# Side-chain replacements in a minibinder against restriction endonuclease subunit S

The site on restriction endonuclease subunit S posed a mixed chemical problem: leucine, isoleucine and methionine side chains lay among acidic and basic ones, so a binder had to cover nonpolar surface while accommodating nearby charges. All structures and binding outcomes here were computed, and none was tested experimentally.

Target sequence: MKAKDLKNSILQMAVEGKLVPQDPNDEPASVLLERIREEKHKLIAEGKAKFSKGGESIIYIGSDGSPYEKRVDAKGRVTSDKCIANEVPFEELPEGWAWARLETVYNFIDYRGKTPHKSPSGVRLMTASNIRQGYIDYTREEYISEDEYATRLSRGETHRGDLLFTTEAPMGYCAICEMKRCSCGQRVITLQNYGTAGPDNALFCQIILSPLFQIQVKDHATGTTAKGIKAAVLKELFLPLPPLAEQRRIVERVNELMPLVEEYGELEDAREELDAALPGRLRKSVLQLAVQGGLVPQDPADEPAGVLLER

Starting binder, a helical minibinder of 67 residues: ERARRRRLLLELLDIVEKLMDRSDSGDFSSFSYRRFFSSSSSSSGSSFRYLYDDLADYISVFDAEPS

Backbone model:
Amino acid sequence: MKAKDLKNSILQMAVEGKLVPQDPNDEPASVLLERIREEKHKLIAEGKAKFSKGGESIIYIGSDGSPYEKRVDAKGRVTSDKCIANEVPFEELPEGWAWARLETVYNFIDYRGKTPHKSPSGVRLMTASNIRQGYIDYTREEYISEDEYATRLSRGETHRGDLLFTTEAPMGYCAICEMKRCSCGQRVITLQNYGTAGPDNALFCQIILSPLFQIQVKDHATGTTAKGIKAAVLKELFLPLPPLAEQRRIVERVNELMPLVEEYGELEDAREELDAALPGRLRKSVLQLAVQGGLVPQDPADEPAGVLLER
Amino acid sequence: ERARRRRLLLELLDIVEKLMDRSDSGDFSSFSYRRFFSSSSSSSGSSFRYLYDDLADYISVFDAEPS
Repeated sequence: MKAKDLKNSILQMAVEGKLVPQDPNDEPASVLLERIREEKHKLIAEGKAKFSKGGESIIYIGSDGSPYEKRVDAKGRVTSDKCIANEVPFEELPEGWAWARLETVYNFIDYRGKTPHKSPSGVRLMTASNIRQGYIDYTREEYISEDEYATRLSRGETHRGDLLFTTEAPMGYCAICEMKRCSCGQRVITLQNYGTAGPDNALFCQIILSPLFQIQVKDHATGTTAKGIKAAVLKELFLPLPPLAEQRRIVERVNELMPLVEEYGELEDAREELDAALPGRLRKSVLQLAVQGGLVPQDPADEPAGVLLER
Repeated sequence: ERARRRRLLLELLDIVEKLMDRSDSGDFSSFSYRRFFSSSSSSSGSSFRYLYDDLADYISVFDAEPS
């Protein structure tokens, strides 16, 4: 089994609420969502966020145990209220968890349509070539001038700690911004908290990379050869939102386990490479001796010890 | 440190056992995560059982090593 498959399986357990126990004393995710909604309304009033196209999404569990979604217009009127059990990735979240659409949780900063004019130096430009799966590759260096940077601020400003998501080439990569000051290319969306109330971005980088979210990205991608996802579609994708205290415990647990998963994966890769390189006859002979309870030192000349070290 | 690492290995083994049980129950209506397995995983139950045995063996070797 590859380390990537084990990582994805652990992340899937995490997003289903099966990695750490729930604590009934935790503030439920619905309370976190209300605080995020309040902060979003403040930003909309300041012109720093847009009211959601199609109305504000509020997802709740109905009396029948199924997930429902209200859409609320700018005047606070409910314009629709319908069951979404056939739309969410799976039906049963743990008690205290909630479904939310990505736009409900994160403000989108999107530079599409503002082609960057690159320069030899200046403000760092983060492009899709820099954003990997949970980390940033700084090898490719691109810059824009201070004047170019200033013109791009009309779309918003990317900050350290924000999530950076690639819409194409590659599609669906995500990493946490480490730079105090940067701009982003047209294929990189910044996912920024609505003010101070928000989820744990270390966790949500992992949730975005999880099978739960990546399958949604793939299912809604467009194009045949070079697949991509449009921002308007990405905004509608579902995230499971744990209670904030549980989010922190999940991150701690993932961070404890992933180094062991990496180590196992490296050992497994080395074993597979060795098995492919060694003659099957030689490998069987050493295994037969080990099973017999003794790697008896061979008489000189049977086989060099170096041929045996690669198991 | 060695005690902490051993505890984490056992907890990882328990997680793999849960994943194996989940696969054996046949809940494939949630196919979202199967697409991220390597091409060698034709049955996720068999893959997790192999991984469980490998981890158990690794822990045995870990316990046998002098600190």

Each candidate was made from the reference, meaning the best design so far, and compared with it. All replacements were in the binder.

## 1. p.Arg4Thr/p.Asp54Val

The p.Arg4Thr/p.Asp54Val variant was predicted to engage the target about as strongly as the starting design did. In helix 1, Thr4 gave up the arginine's salt bridge with target Glu256. In helix 3, Val54 packed against target Tyr264 instead of hydrogen-bonding to it, and removed a negative charge near target Glu268. Losses and gains may have cancelled. Neither replacement was kept.

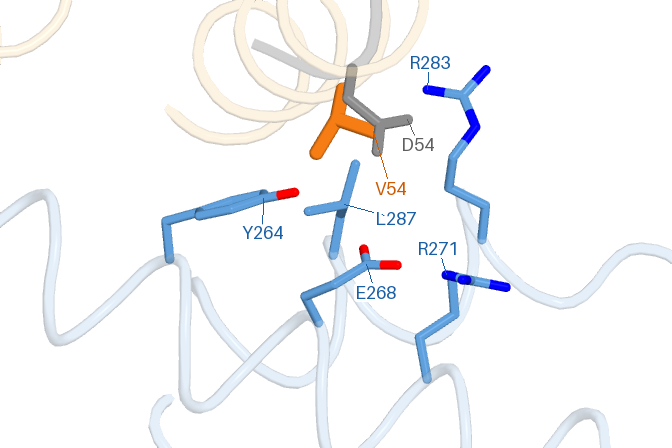
Position 54 in p.Asp54Val near target Tyr264 and Glu268, with the old side chain gray, the new one orange and target residues blue. Throughout, dashed lines are the polar contacts of just the one model drawn; a bond that most other predictions lack is treated as absent in the text.

## 2. p.Tyr58Trp

Following p.Tyr58Trp, the binder was expected to bind more tightly. Tyr58, in helix 3, had hydrogen-bonded to target Glu263, whereas tryptophan lay against target Glu263, Tyr264 and Leu267. The larger ring probably covered enough nonpolar surface to outweigh the lost bond. This candidate became the reference.

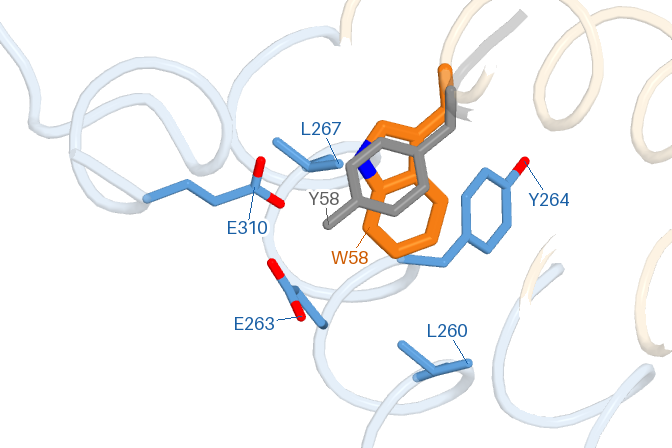
The p.Tyr58Trp site with target Leu260, Glu263, Tyr264 and Leu267.

## 3. p.Leu8Glu/p.Ser30Thr

For p.Leu8Glu/p.Ser30Thr, predicted binding was far lower, and the binder could not be placed reliably on the target. Leu8, in helix 1, had rested on target Glu256 and Leu260, while Ser30, in a loop, had made no consistent contact. A carboxylate between an acid and a leucine was the likelier cause, although neither replacement was tried alone. Both were discarded.

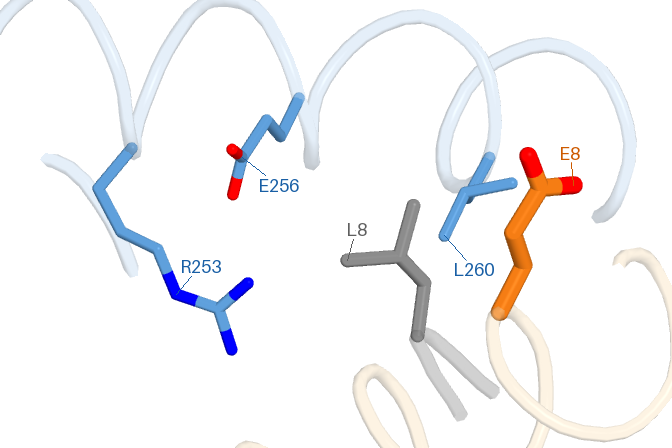
The p.Leu8Glu site with target Arg253, Glu256 and Leu260.

## 4. p.Arg22Asn

After p.Arg22Asn, the predicted affinity was about the same. Arg22, in helix 1, had formed a salt bridge with target Glu16 but also sat near the like-charged target Lys18. Asparagine made no lasting contact, so attraction and repulsion may have disappeared together. Arg22 stayed.

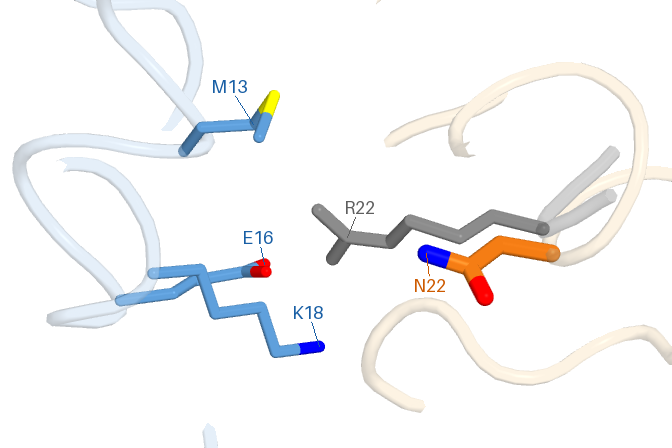
The p.Arg22Asn site with target Met13, Glu16 and Lys18.

## 5. p.Ile15Leu

When p.Ile15Leu was introduced, the modelled complex was essentially no different in strength. This helix 1 side chain exchanged contact with target Leu257 for contact with target Ser9, Ile10 and Met13. The largely nonpolar patch apparently accepted either isomer, and the reference was unchanged.

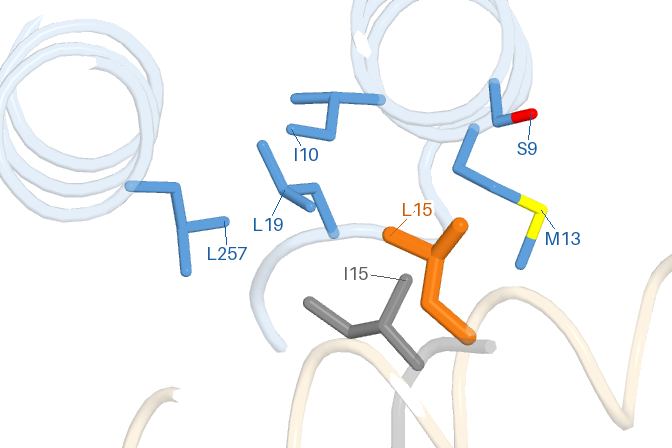
The p.Ile15Leu site with target Ser9, Ile10, Met13 and Leu257.

## 6. p.Phe31Arg/p.Trp58Glu

With p.Phe31Arg/p.Trp58Glu, binding was expected to stay roughly level with the reference. In helix 2, Phe31 had lacked a stable contact, whereas arginine hydrogen-bonded to the backbone of target Ala85 and Val88. Glu58 lost the tryptophan's packing and approached the like-charged target Glu263, but hydrogen-bonded to target Tyr264. The new bonds, including a salt bridge from binder Arg7 to target Glu256, may have compensated. The pair was not kept.

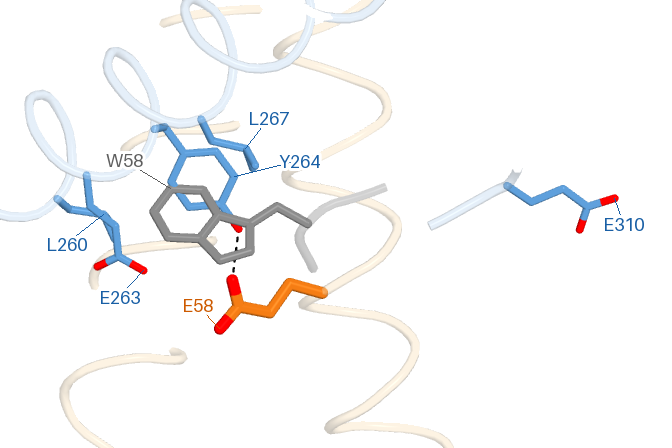
The p.Trp58Glu site with target Glu263, Tyr264 and Leu267.

## 7. p.Phe37Asn

The p.Phe37Asn variant engaged the target about as strongly as the reference did in the prediction. In helix 2, ring contact with target Asp5 gave way to a hydrogen bond with target Asn8. This polar patch seemed to suit an amide as well as a ring. Phe37 was retained.

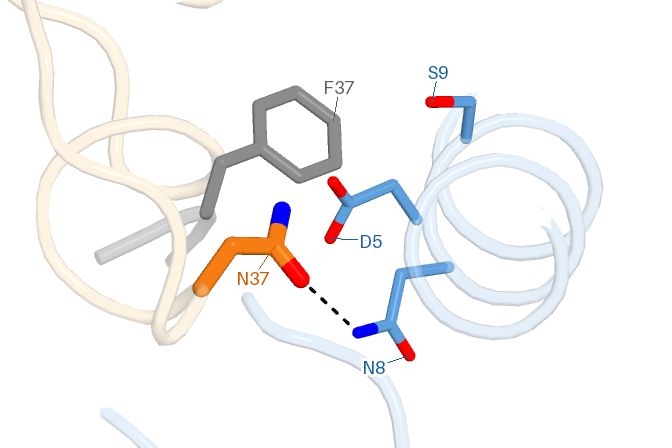
The p.Phe37Asn site with target Asp5, Asn8 and Ser9.

## 8. p.Tyr33Leu/p.Phe36Ile

Following p.Tyr33Leu/p.Phe36Ile, the binder was predicted to bind about as tightly as the reference. In helix 2, Tyr33 had hydrogen-bonded to target Ser9 and touched Gln12; leucine met target Gln12 and Glu16. Phe36 had covered target Asn8, Pro211, Gln214 and Ile215, while isoleucine reached Gln12 and Pro211. The binder also shifted, perhaps accommodating the smaller side chains. Neither replacement was carried forward.

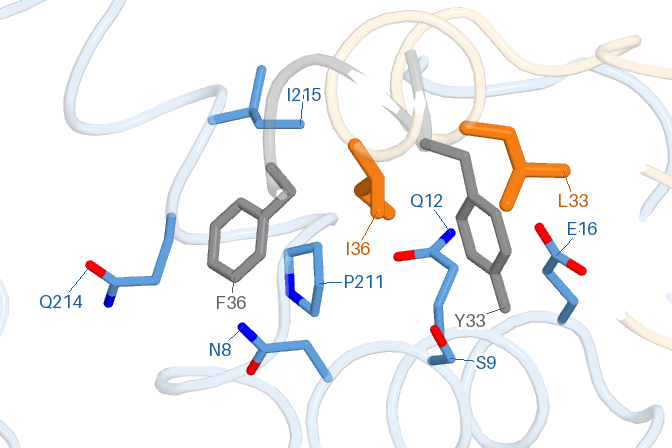
The p.Tyr33Leu/p.Phe36Ile sites with target Ser9, Gln12, Glu16, Pro211 and Ile215.

## 9. p.Ser32Tyr/p.Tyr33Phe

For p.Ser32Tyr/p.Tyr33Phe, computed binding was higher. Ser32, in helix 2, had only grazed target Ile215, whereas tyrosine packed against target Pro89, Ile215 and Gln216. Phe33 lost the tyrosine's contacts with target Ser9, including the hydrogen bond, but stayed against Gln12. Filling the space at position 32 plausibly helped, though neither replacement was isolated. Both entered the reference.

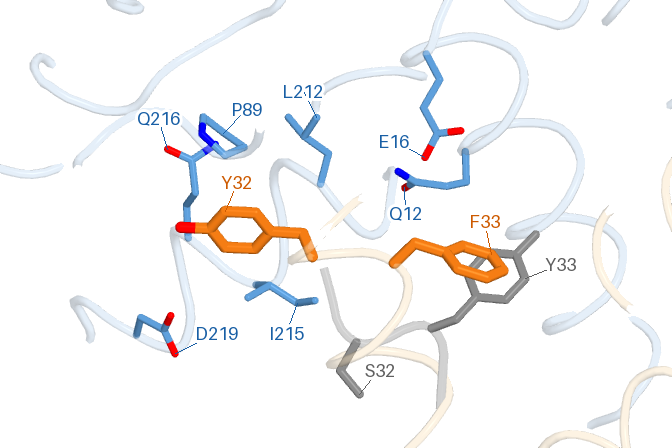
The p.Ser32Tyr/p.Tyr33Phe sites with target Gln12, Pro89, Ile215 and Gln216.

## 10. p.Ser47Phe/p.Tyr50Glu

After p.Ser47Phe/p.Tyr50Glu, the predicted affinity was higher. In helix 3, Phe47 lay against target Asp5, which serine had scarcely reached. Glu50 only brushed target Lys2, on which tyrosine had rested. Added ring contact, an acid near the lysine, or both could have accounted for the gain. The pair was carried forward.

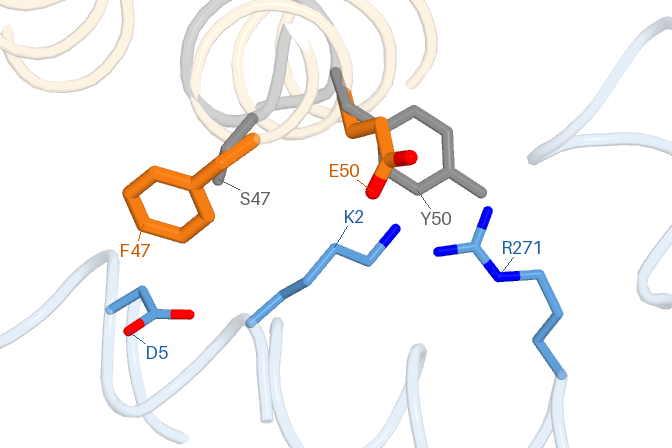
The p.Ser47Phe/p.Tyr50Glu sites with target Lys2, Asp5 and Arg271.

## 11. p.Glu11Met

When p.Glu11Met was introduced, the modelled complex was about as tight as before. Glu11, in helix 1, had both packed against target Arg253 and formed a salt bridge with it. Methionine preserved only the packing, suggesting that the charge pair contributed little net benefit. Glu11 remained.

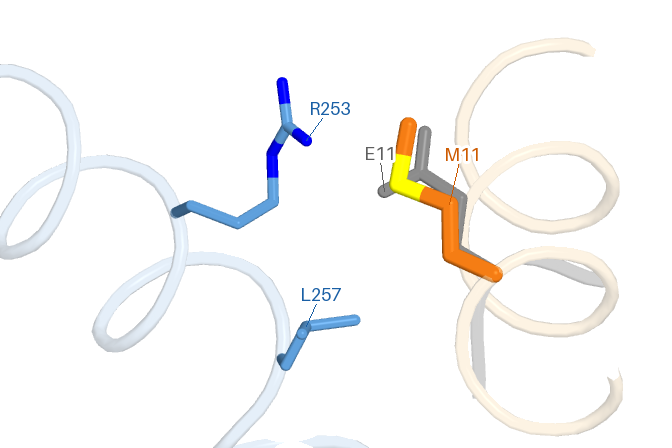
The p.Glu11Met site with target Arg253 and Leu257.

## 12. p.Glu50Trp

With p.Glu50Trp, binding was expected to decrease relative to the reference. Tryptophan packed against target Lys2 more fully than glutamate had, while binder Arg5 lost contact with target Leu260. The added packing did not explain the decline, but removing a negative charge near the lysine may have contributed. The replacement was rejected.

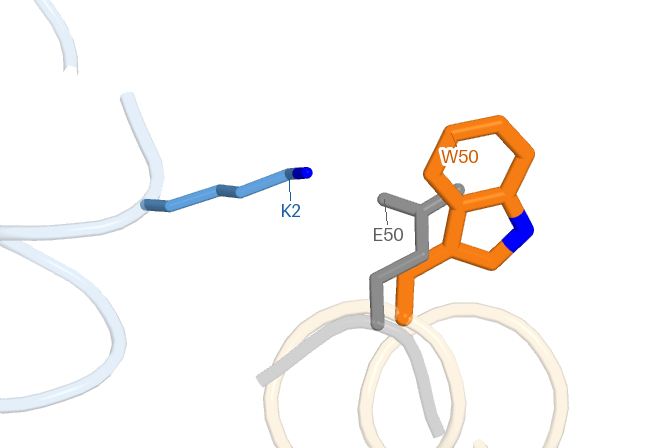
The p.Glu50Trp site with target Lys2.

## 13. p.Phe37Trp/p.Leu51Ile

The p.Phe37Trp/p.Leu51Ile variant was predicted to engage the target about as strongly as the reference did. Phe37 had by then only skimmed target Ser9 and Gln12, whereas tryptophan rested on target Asp5. In helix 3, Ile51 kept the leucine's contacts with target Lys2, Leu6 and Tyr264 but lost Asp5. The binder moved, and packing seemed redistributed without net gain. Neither replacement was kept.

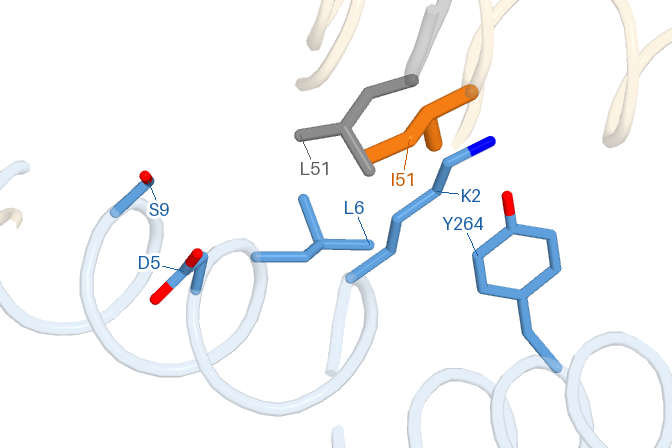
The p.Leu51Ile site with target Lys2, Asp5, Leu6 and Tyr264.

## 14. p.Glu11Lys/p.Glu50Met

Following p.Glu11Lys/p.Glu50Met, the binder was expected to bind far less tightly. Lys11 left target Arg253 for Leu260, and Met50 lost even the glancing contact with target Lys2. The binder shifted, breaking the salt bridge between its Arg4 and target Glu256. Repulsion between Lys11 and target Arg253 may have added to the cost of losing Glu50, but the effects were not separated. Both replacements were discarded.

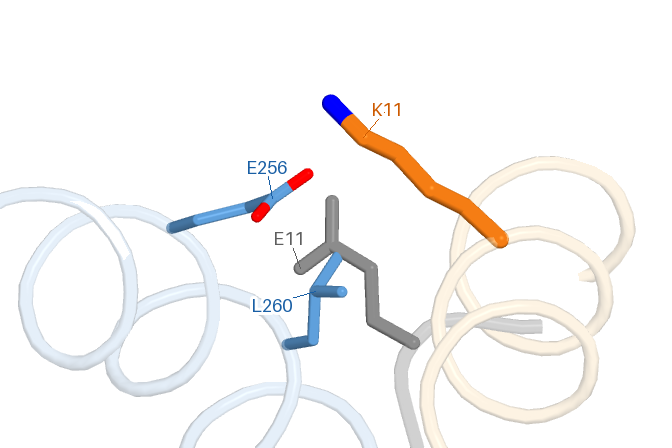
The p.Glu11Lys site with target Glu256 and Leu260, the earlier binder overlaid on the candidate's pose.

## 15. p.Phe31Tyr

For p.Phe31Tyr, predicted binding was higher. Phe31 had made only marginal contact with target Pro89, whereas tyrosine lay against target Asp219 and hydrogen-bonded to it. Binder Tyr32 also gained a hydrogen bond to target Gln12 and contact with Phe90. The added hydroxyl probably helped seat helix 2. This candidate became the reference.

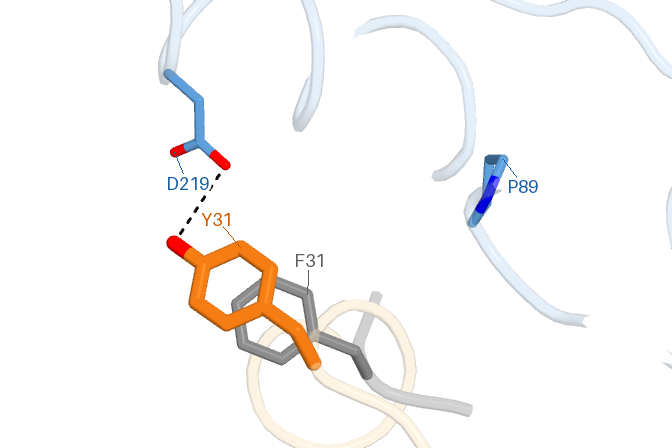
The p.Phe31Tyr site with target Pro89 and Asp219.

## The final design and the target's preferences

The best design carried p.Phe31Tyr/p.Ser32Tyr/p.Tyr33Phe/p.Ser47Phe/p.Tyr50Glu/p.Tyr58Trp. It was predicted to bind far better than the starting design, with a confidently modelled interface.

Final binder: ERARRRRLLLELLDIVEKLMDRSDSGDFSSYYFRRFFSSSSSSSGSFFRELYDDLADWISVFDAEPS

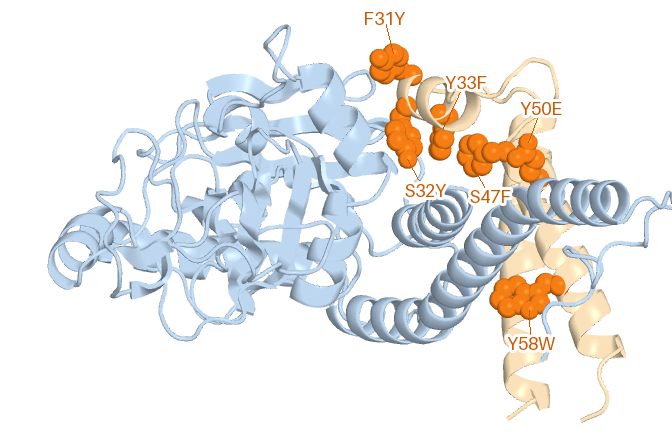
The final complex, with the target pale blue, the binder pale orange and side chains that differ from the start as orange spheres.

In binder helix 1, the predictions favored retaining nonpolar side chains at positions 8, 9, 12, 15 and 19, over target Leu6, Ile10, Met13, Leu257 and Leu260. Salt bridges from binder positions 11 and 22 were individually dispensable.

In helix 2, they favored a tyrosine at 31 to bond with target Asp219, and aromatic rings at 32 and 33 against target Gln12, Phe90 and their neighbors. Positions 36 and 37 tolerated alternatives. In helix 3, they favored phenylalanine at 47 together with glutamate at 50, near target Asp5 and Lys2, while an aliphatic residue at 51 covered target Leu6. Tryptophan was preferred to tyrosine at 58, against target Tyr264 and Leu267, although it was not indispensable.

The predictions argued against tryptophan at binder position 50 and, on the evidence of paired replacements only, against an acid at 8 or lysine at 11 combined with methionine at 50.